The target is a Tol-Pal system-associated acyl-CoA thioesterase from Alphaproteobacteria.

Target sequence: MAESLAGELVGNGHRLFQRVYYEDTDFSGVVYHARYLHFLERGRTDYLRCLGINQSELANASEGKGLAFVVYHMDIGFRGAARMDDVIEILTEPKRATGVRFVLDQTIRSGDRMLIKATVTVAIVDRQGRLTRLPEDVAARFGL

Its site combines an exposed strand with a neighboring helix. The binder, a 64-residue miniprotein, pairs its first strand with that strand and rests its second helix alongside.

Starting binder: GPFDYSFSIYFFTDKDGKQYALVEPDADLTEDEVEELADKFVPVDELNDVFKKLIKKLEEEENN

Structure prediction before any mutation:
């Protein structure tokens, strides 16, 4: 199988592989702590794409929606470091939905080494930034 | 084994779409407590410096 730029659904979650590039690292060749937030975001974004959730359509004001997924809160554990040329595996799994919020578990691994373990709370906001309920047909796609 | 660090991060996106974050070790803040710390939010592009400072402080506490 060719390695894909796009991730794939696995089980009830999603897996995305990313290569670490020099720009992701500090001068010592170790990935910046904050860069992992970007890798996690890529995982979540591709998961939604795989589920058929079109974020640009949800944001489209001309159809009266104006909705966006935003990260409200994250617990993140730094367990190890990635380096230049590592290929990391970003796993995203749905944990629960509570009205206007969804909780996702995410991990980043390099081979068998756990690098990041995170719990991410995602909210849906309208154009004014106010919390709103995710449409039921969209919420059902997470399989919770 | 390798030591680990854990943080709680609260996010805010302003009306222009710019993201800010508040990073707290071991915090489980209420919404009122987060609001009281509004002045401590920084743009997300400054977070690497925040992590460096926090981790350095935590390492110093472990060595004392």
């Amino acid at each position: 199988m060719a390695e894909s730029l796009a991730g794939e659904l696995v089980g009830n979650g999603h897996r995305l592989f990313q290569r670490v590039y020099y720009e992701d690292t500090d001068f010592s060749g170790v990935v910046y702590h904050a860069r992992y937030l970007h890798f996690l975001e890529r995982g979540r974004t591709d998961y939604l794409r795989c589920l058929g959730i079109n974020q640009s359509e949800l944001a489209n004001a001309s159809e009266g929606k104006g909705l966006a997924f935003v990260v409200y809160h994250m617990d993140i554990g730094f367990r190890g470091a990635a380096r230049m040329d590592d290929v990391i595996e970003i796993l995203t799994e749905p944990k629960r939905a509570t009205g206007v919020r969804f909780v996702l578990d995410q991990t980043i691994r390099s081979g068998d080494r756990m690098l990041i373990k995170a719990t991410v709370t995602v909210a849906i906001v309208d154009r004014q930034g106010r919390l709103t309920r995710l449409p039921e047909d969209v919420a059902a796609r997470f399989g919770l | 084994g390798p030591f680990d660090y854990s943080f709680s991060i609260y996010f805010f996106t302003d009306k222009d779409g710019k993201q800010y974050a508040l990073v707290e070790p071991d915090a489980d803040l209420t919404e009122d407590e987060v609001e009281e710390l509004a002045d401590k939010f920084v743009p997300v592009d400054e977070l690497n410096d925040v992590f460096k400072k926090l981790i350095k402080k935590l390492e110093e506490e472990e060595n004392n």

The target's side of the interface runs from V71 to R79 and includes Y32, H33, A34 and L37. All structures here are models, and all binding outcomes are predictions drawn from them, not measurements. Every replacement is in the binder, and each mutant is compared with the parent sequence, the best design so far.

The binder's F7 packs on the target's F78, while Y10 and F51 both touch the target's H73 or H33, respectively. If the binder carried F to Y at position 7, Y to I at 10 and F to L at 51, would binding get stronger? No, it is predicted to weaken greatly. No reliable pose emerges, so contacts cannot explain the loss.

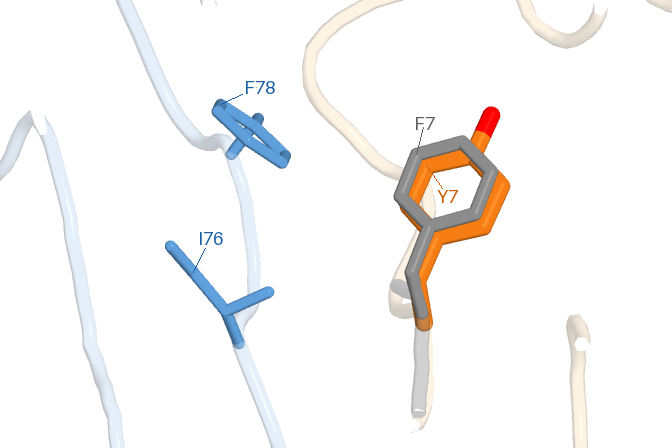
F to Y at position 7 near the target's I76 and F78, with the old side chain gray, the new one orange and target residues blue. Here and below, any dashes link polar atoms that lie close in one sampled model; the description keeps to bonds found in a majority of the models.

How would you describe the impact of F to N at both positions 7 and 11, where the rings contact the target's F78 and its V71, Y72 and M74, respectively? Most likely very negative. Both asparagines keep their backbone hydrogen bonds, but the packing disappears and the pose shifts. Strand pairing alone seems insufficient without nonpolar cover.

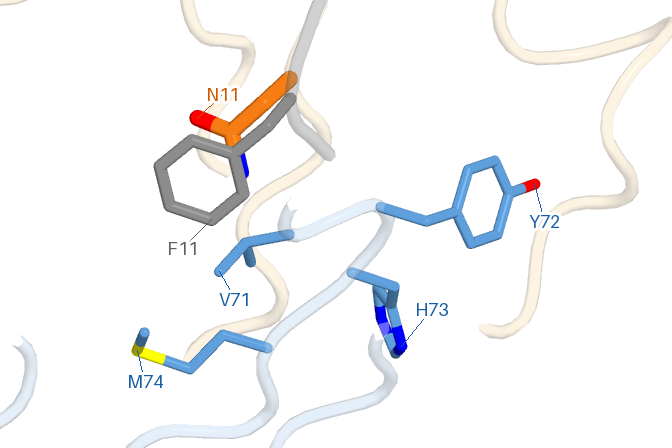
F to N at position 11, with the target's V71 through M74.

The binder's D4 forms a salt bridge with the target's R79, S8 hydrogen-bonds to H73 and D75, and L47 grazes A34 and L37. Will D to Q at position 4, S to T at 8 and L to H at 47 let it engage more strongly? No, far less strongly, by prediction. Glutamine cannot form that salt bridge, but without a dependable pose the cause stays open.

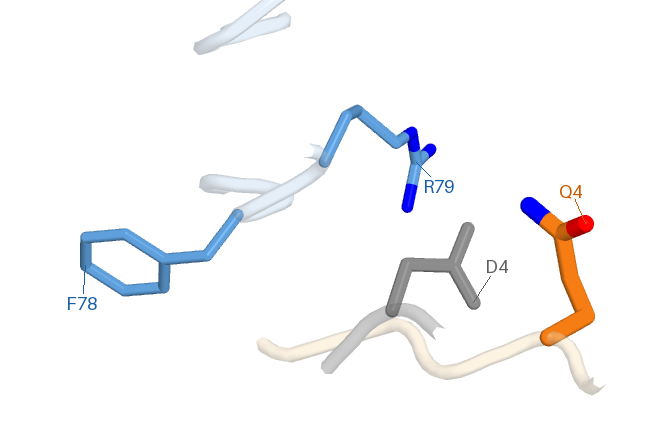
D to Q at position 4, overlaid on the parent's pose near the target's F78 and R79.

Does F to H at position 7, with Y to W at 10, weaken binding, given that the old rings lie against the target's F78 and H73? Yes, the predicted loss is large. Histidine still meets F78 and tryptophan adds Y72, while the binder's S8 loses its bond to D75. Histidine may be too polar here, though either replacement could be responsible.

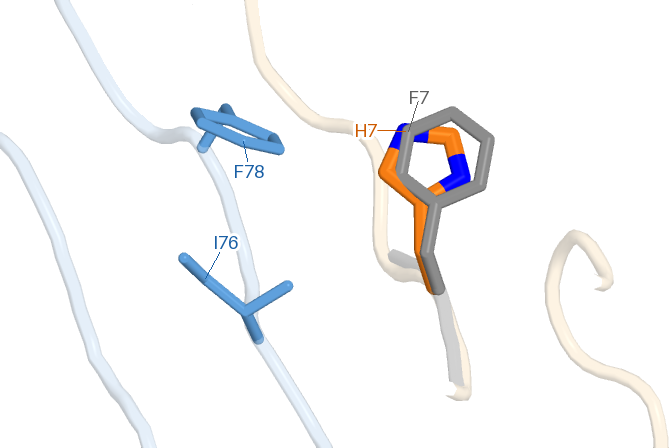
F to H at position 7, with the target's I76 and F78.

The binder's F3 brushes the target's F78 and R79, I9 packs on L37, M74 and I76, and F11 covers V71, Y72 and M74. With F to Y at position 3, I to V at 9 and F to S at 11, would binding strengthen? No, it is expected to weaken. Serine adds a hydrogen bond to V71's backbone, but positions 9 and 11 both lose their packing, probably because the new side chains are too short.

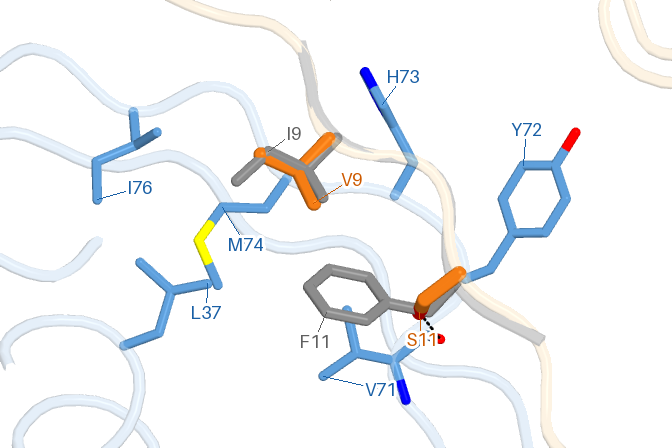
I to V at position 9 and F to S at 11, with the target's L37, V71 through M74, and I76.

The binder's S8 bonds to the target's H73 and D75, Y10 leans on H73, and I55 on H33. What is the impact of S to M at position 8, Y to V at 10 and I to N at 55? Negative, most likely. Methionine packs on H73, valine hardly reaches it, and asparagine bonds to H33. Losing serine's hydrogen bonds and the salt bridge from the binder's D4 may outweigh the new contacts.

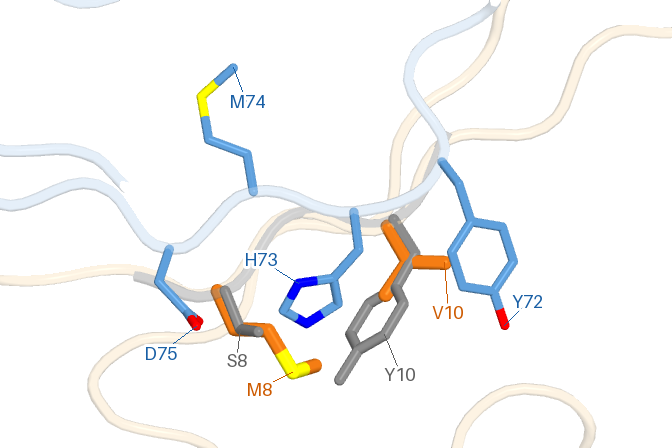
S to M at position 8 and Y to V at 10, with the target's Y72 through D75.

Will S to Y at position 6, S to W at 8 and F to L at 11 tighten engagement, where the serines bond to the target's R79, H73 and D75, and F11 reaches V71, Y72 and M74? No, the model predicts much looser binding. Both new rings press on D75, tyrosine also bonding to it, while leucine misses M74. Bulk around a charged group and thinner nonpolar packing may both cost.

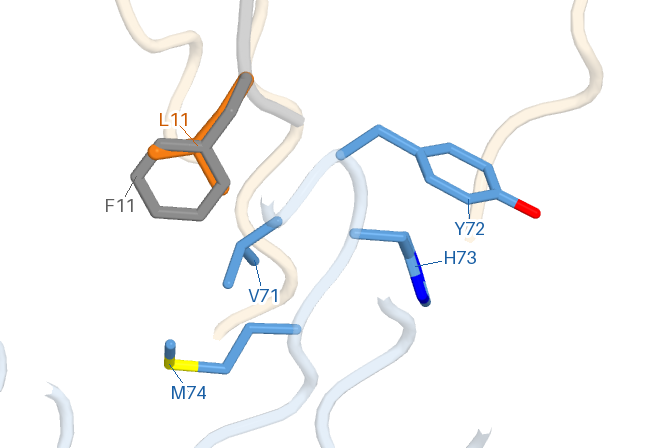
F to L at position 11, with the target's V71 through M74.

The binder's N48 touches the target's Y32 and A34 and bonds to the backbone of H33 and A34; D49 has no lasting contact. Does N to Q at position 48, with D to E at 49, weaken binding? No, it is predicted to strengthen it, and this mutant becomes the parent sequence. Glutamine keeps both bonds and the Y32 contact, and the binder's D4 gains a backbone bond to F78. Both new residues favor helices more than the old ones, which may help.

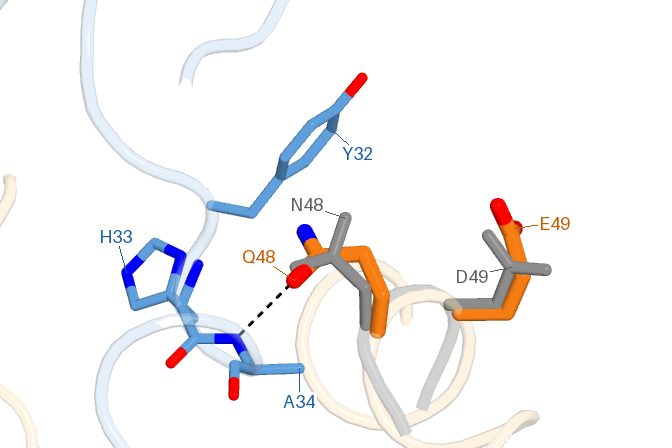
N to Q at position 48 and D to E at 49, with the target's Y32, H33 and A34.

If the binder carried L to N at position 47, which skims the target's A34 and L37, and Q to L at 48, which bonds to the H33 and A34 backbone, would binding get stronger? No, a steep drop is predicted, with no trustworthy pose. Leucine's side chain cannot make those hydrogen bonds, a plausible but unisolated cause.

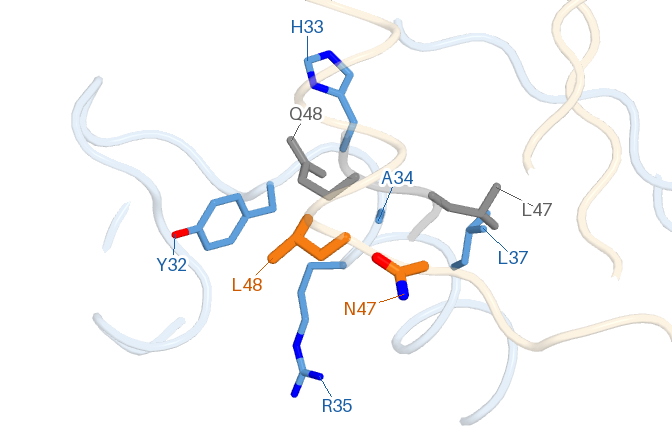
Q to L at position 48 and L to N at 47, overlaid on the parent's pose near the target's Y32 through R35 and L37.

How would you rate F to V at position 7 and Y to N at 10, replacing the rings against the target's F78 and H73? Probably negative. Asparagine bonds to H73, but valine no longer packs on F78, and the binder's F3 loses its contacts with R79 through A81. Valine seems too small to substitute for the ring.

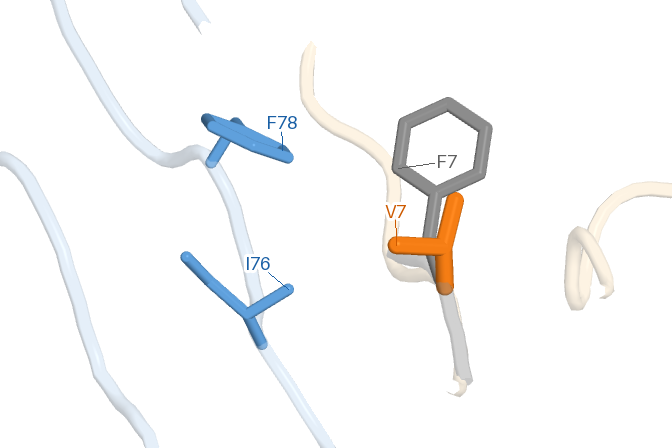
F to V at position 7, with the target's I76 and F78.

The binder's S6 bonds to the target's R79, while K52 and L54 make no steady contact. Will S to N at position 6, K to E at 52 and L to H at 54 let it engage more strongly? Yes, according to the prediction, and all three enter the parent sequence. Asparagine keeps the R79 bond and the other two stay off the target, so contacts do not explain the gain.

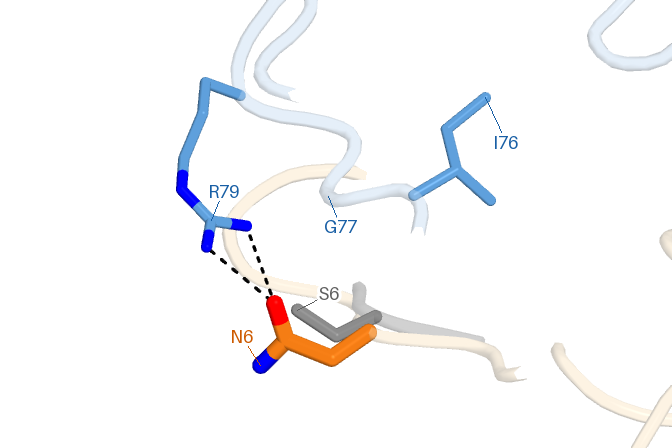
S to N at position 6, with the target's I76, G77 and R79.

The binder's N6 and S8 now bond to the target's R79 and D75, and F51 packs on H33, A34, L37 and F78. Does N to I at position 6, with S to H at 8 and F to I at 51, weaken binding? Yes, severely in the model. Both bonds go, although histidine finds H73. Position 51 loses A34 and L37, and the binder's I9 loses L37 and M74, suggesting a loosened nonpolar core.

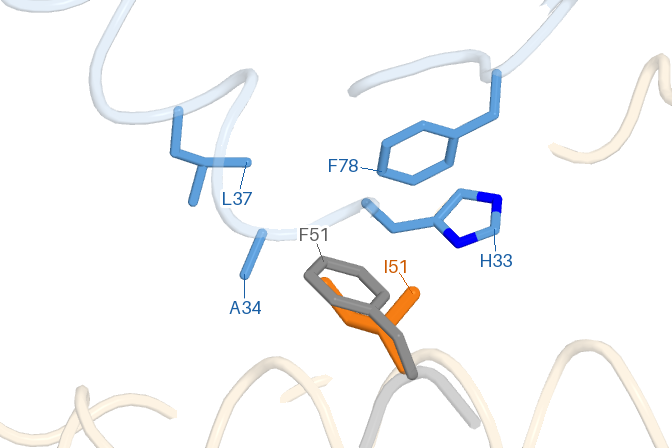
F to I at position 51, with the target's H33, A34, L37 and F78.

With P to N at position 2, which has no stable contact, and F to W at 7, which meets the target's F78, would binding improve? No, it is expected to fall sharply. Tryptophan keeps F78 and adds H33, so lost contacts are not the explanation. The larger ring may fit poorly, though removing proline could also matter.

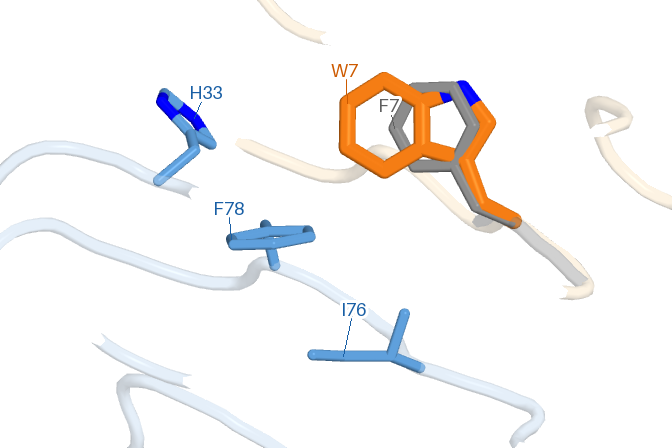
F to W at position 7, with the target's H33, I76 and F78.

What is the impact of F to Y at position 3, which just reaches the target's F78 and R79, and K to E at 40, which has no regular contact? Most likely negligible, so the parent sequence stays. Tyrosine packs along F78 through A81, but this peripheral contact apparently adds little.

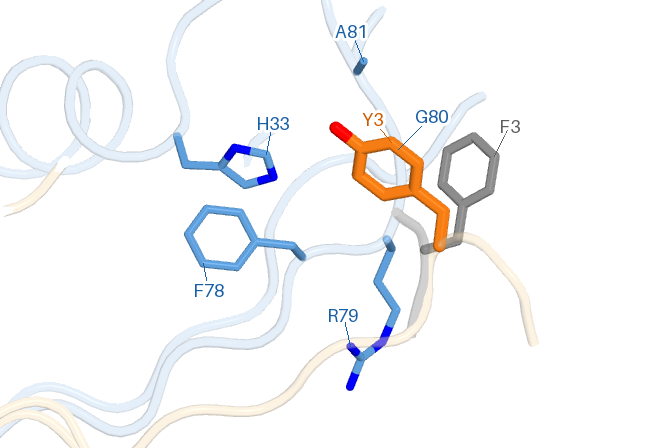
F to Y at position 3, with the target's H33 and F78 through A81.

The binder's D4 now only brushes the target's F78 and R79, while F7 still packs on F78. Will D to Y at position 4 and F to L at 7 strengthen engagement? No, it is predicted to weaken. Tyrosine rests on R79 and leucine on F78, but the binder's Y5 loses a backbone bond to R79 and its I9 loses M74. Leucine may seat the strand less well than a flat ring.

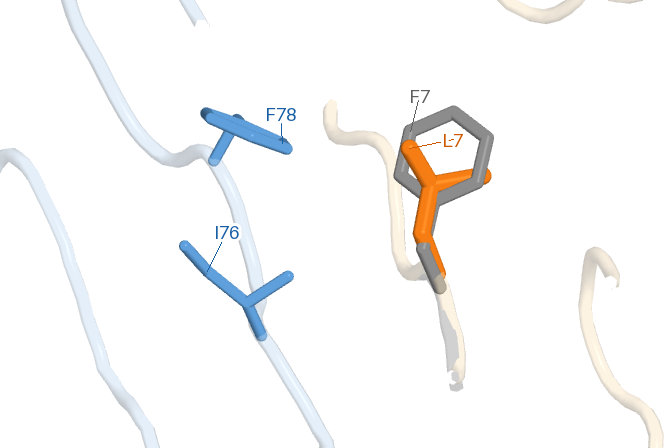
F to L at position 7, with the target's I76 and F78.

The binder's F3 grazes the target's F78 and R79, E31 grazes Y72 and R101, and E52 has no persistent contact. Does F to Y at position 3, with E to D at 31 and E to K at 52, weaken binding? No, predicted binding looks unaffected, and the parent sequence is kept. Aspartate bonds to Y72, while tyrosine and lysine make no steady contact. The charge at 52 seems unimportant.

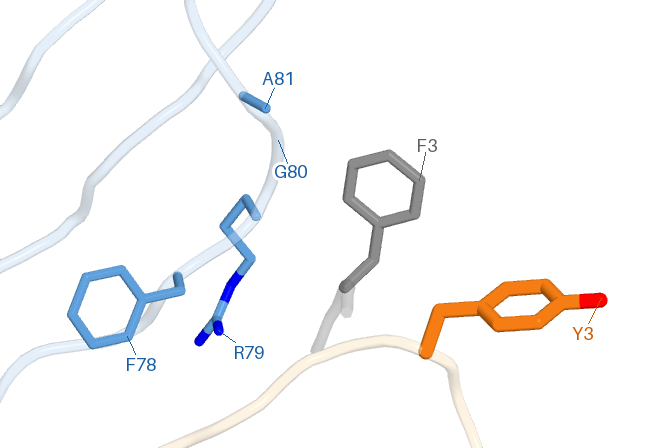
F to Y at position 3, with the target's F78 through A81.

The best design, predicted to bind better than the start, carries S to N at position 6, N to Q at 48, D to E at 49, K to E at 52 and L to H at 54.

Final binder: GPFDYNFSIYFFTDKDGKQYALVEPDADLTEDEVEELADKFVPVDELQEVFEKHIKKLEEEENN

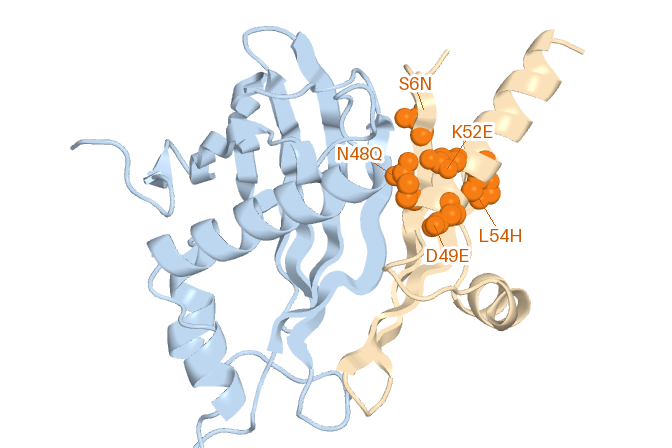
The final complex, with the target pale blue, the binder pale orange and the replaced side chains as orange spheres.

The predictions favor a binder strand whose positions 5, 7, 9 and 11 pair with the backbone of the target's F78, I76, M74 and Y72. They favor phenylalanine at 7 and 11 and isoleucine at 9 for nonpolar packing, small polar residues at 6 and 8 for the target's R79 and D75, and tyrosine at 10 against its H73. On the binder's helix, they favor an amide at 48 for the backbone of the target's H33 and A34, with F51 and I55 packing nearby.

Because replacements always come in groups, these preferences are inferences. Still, every mutant that alters the binder's F7 fares worse, even with another aromatic. The models also argue against shrinking positions 9, 11 or 51, putting bulk at 6 or 8, or removing the amide at 48.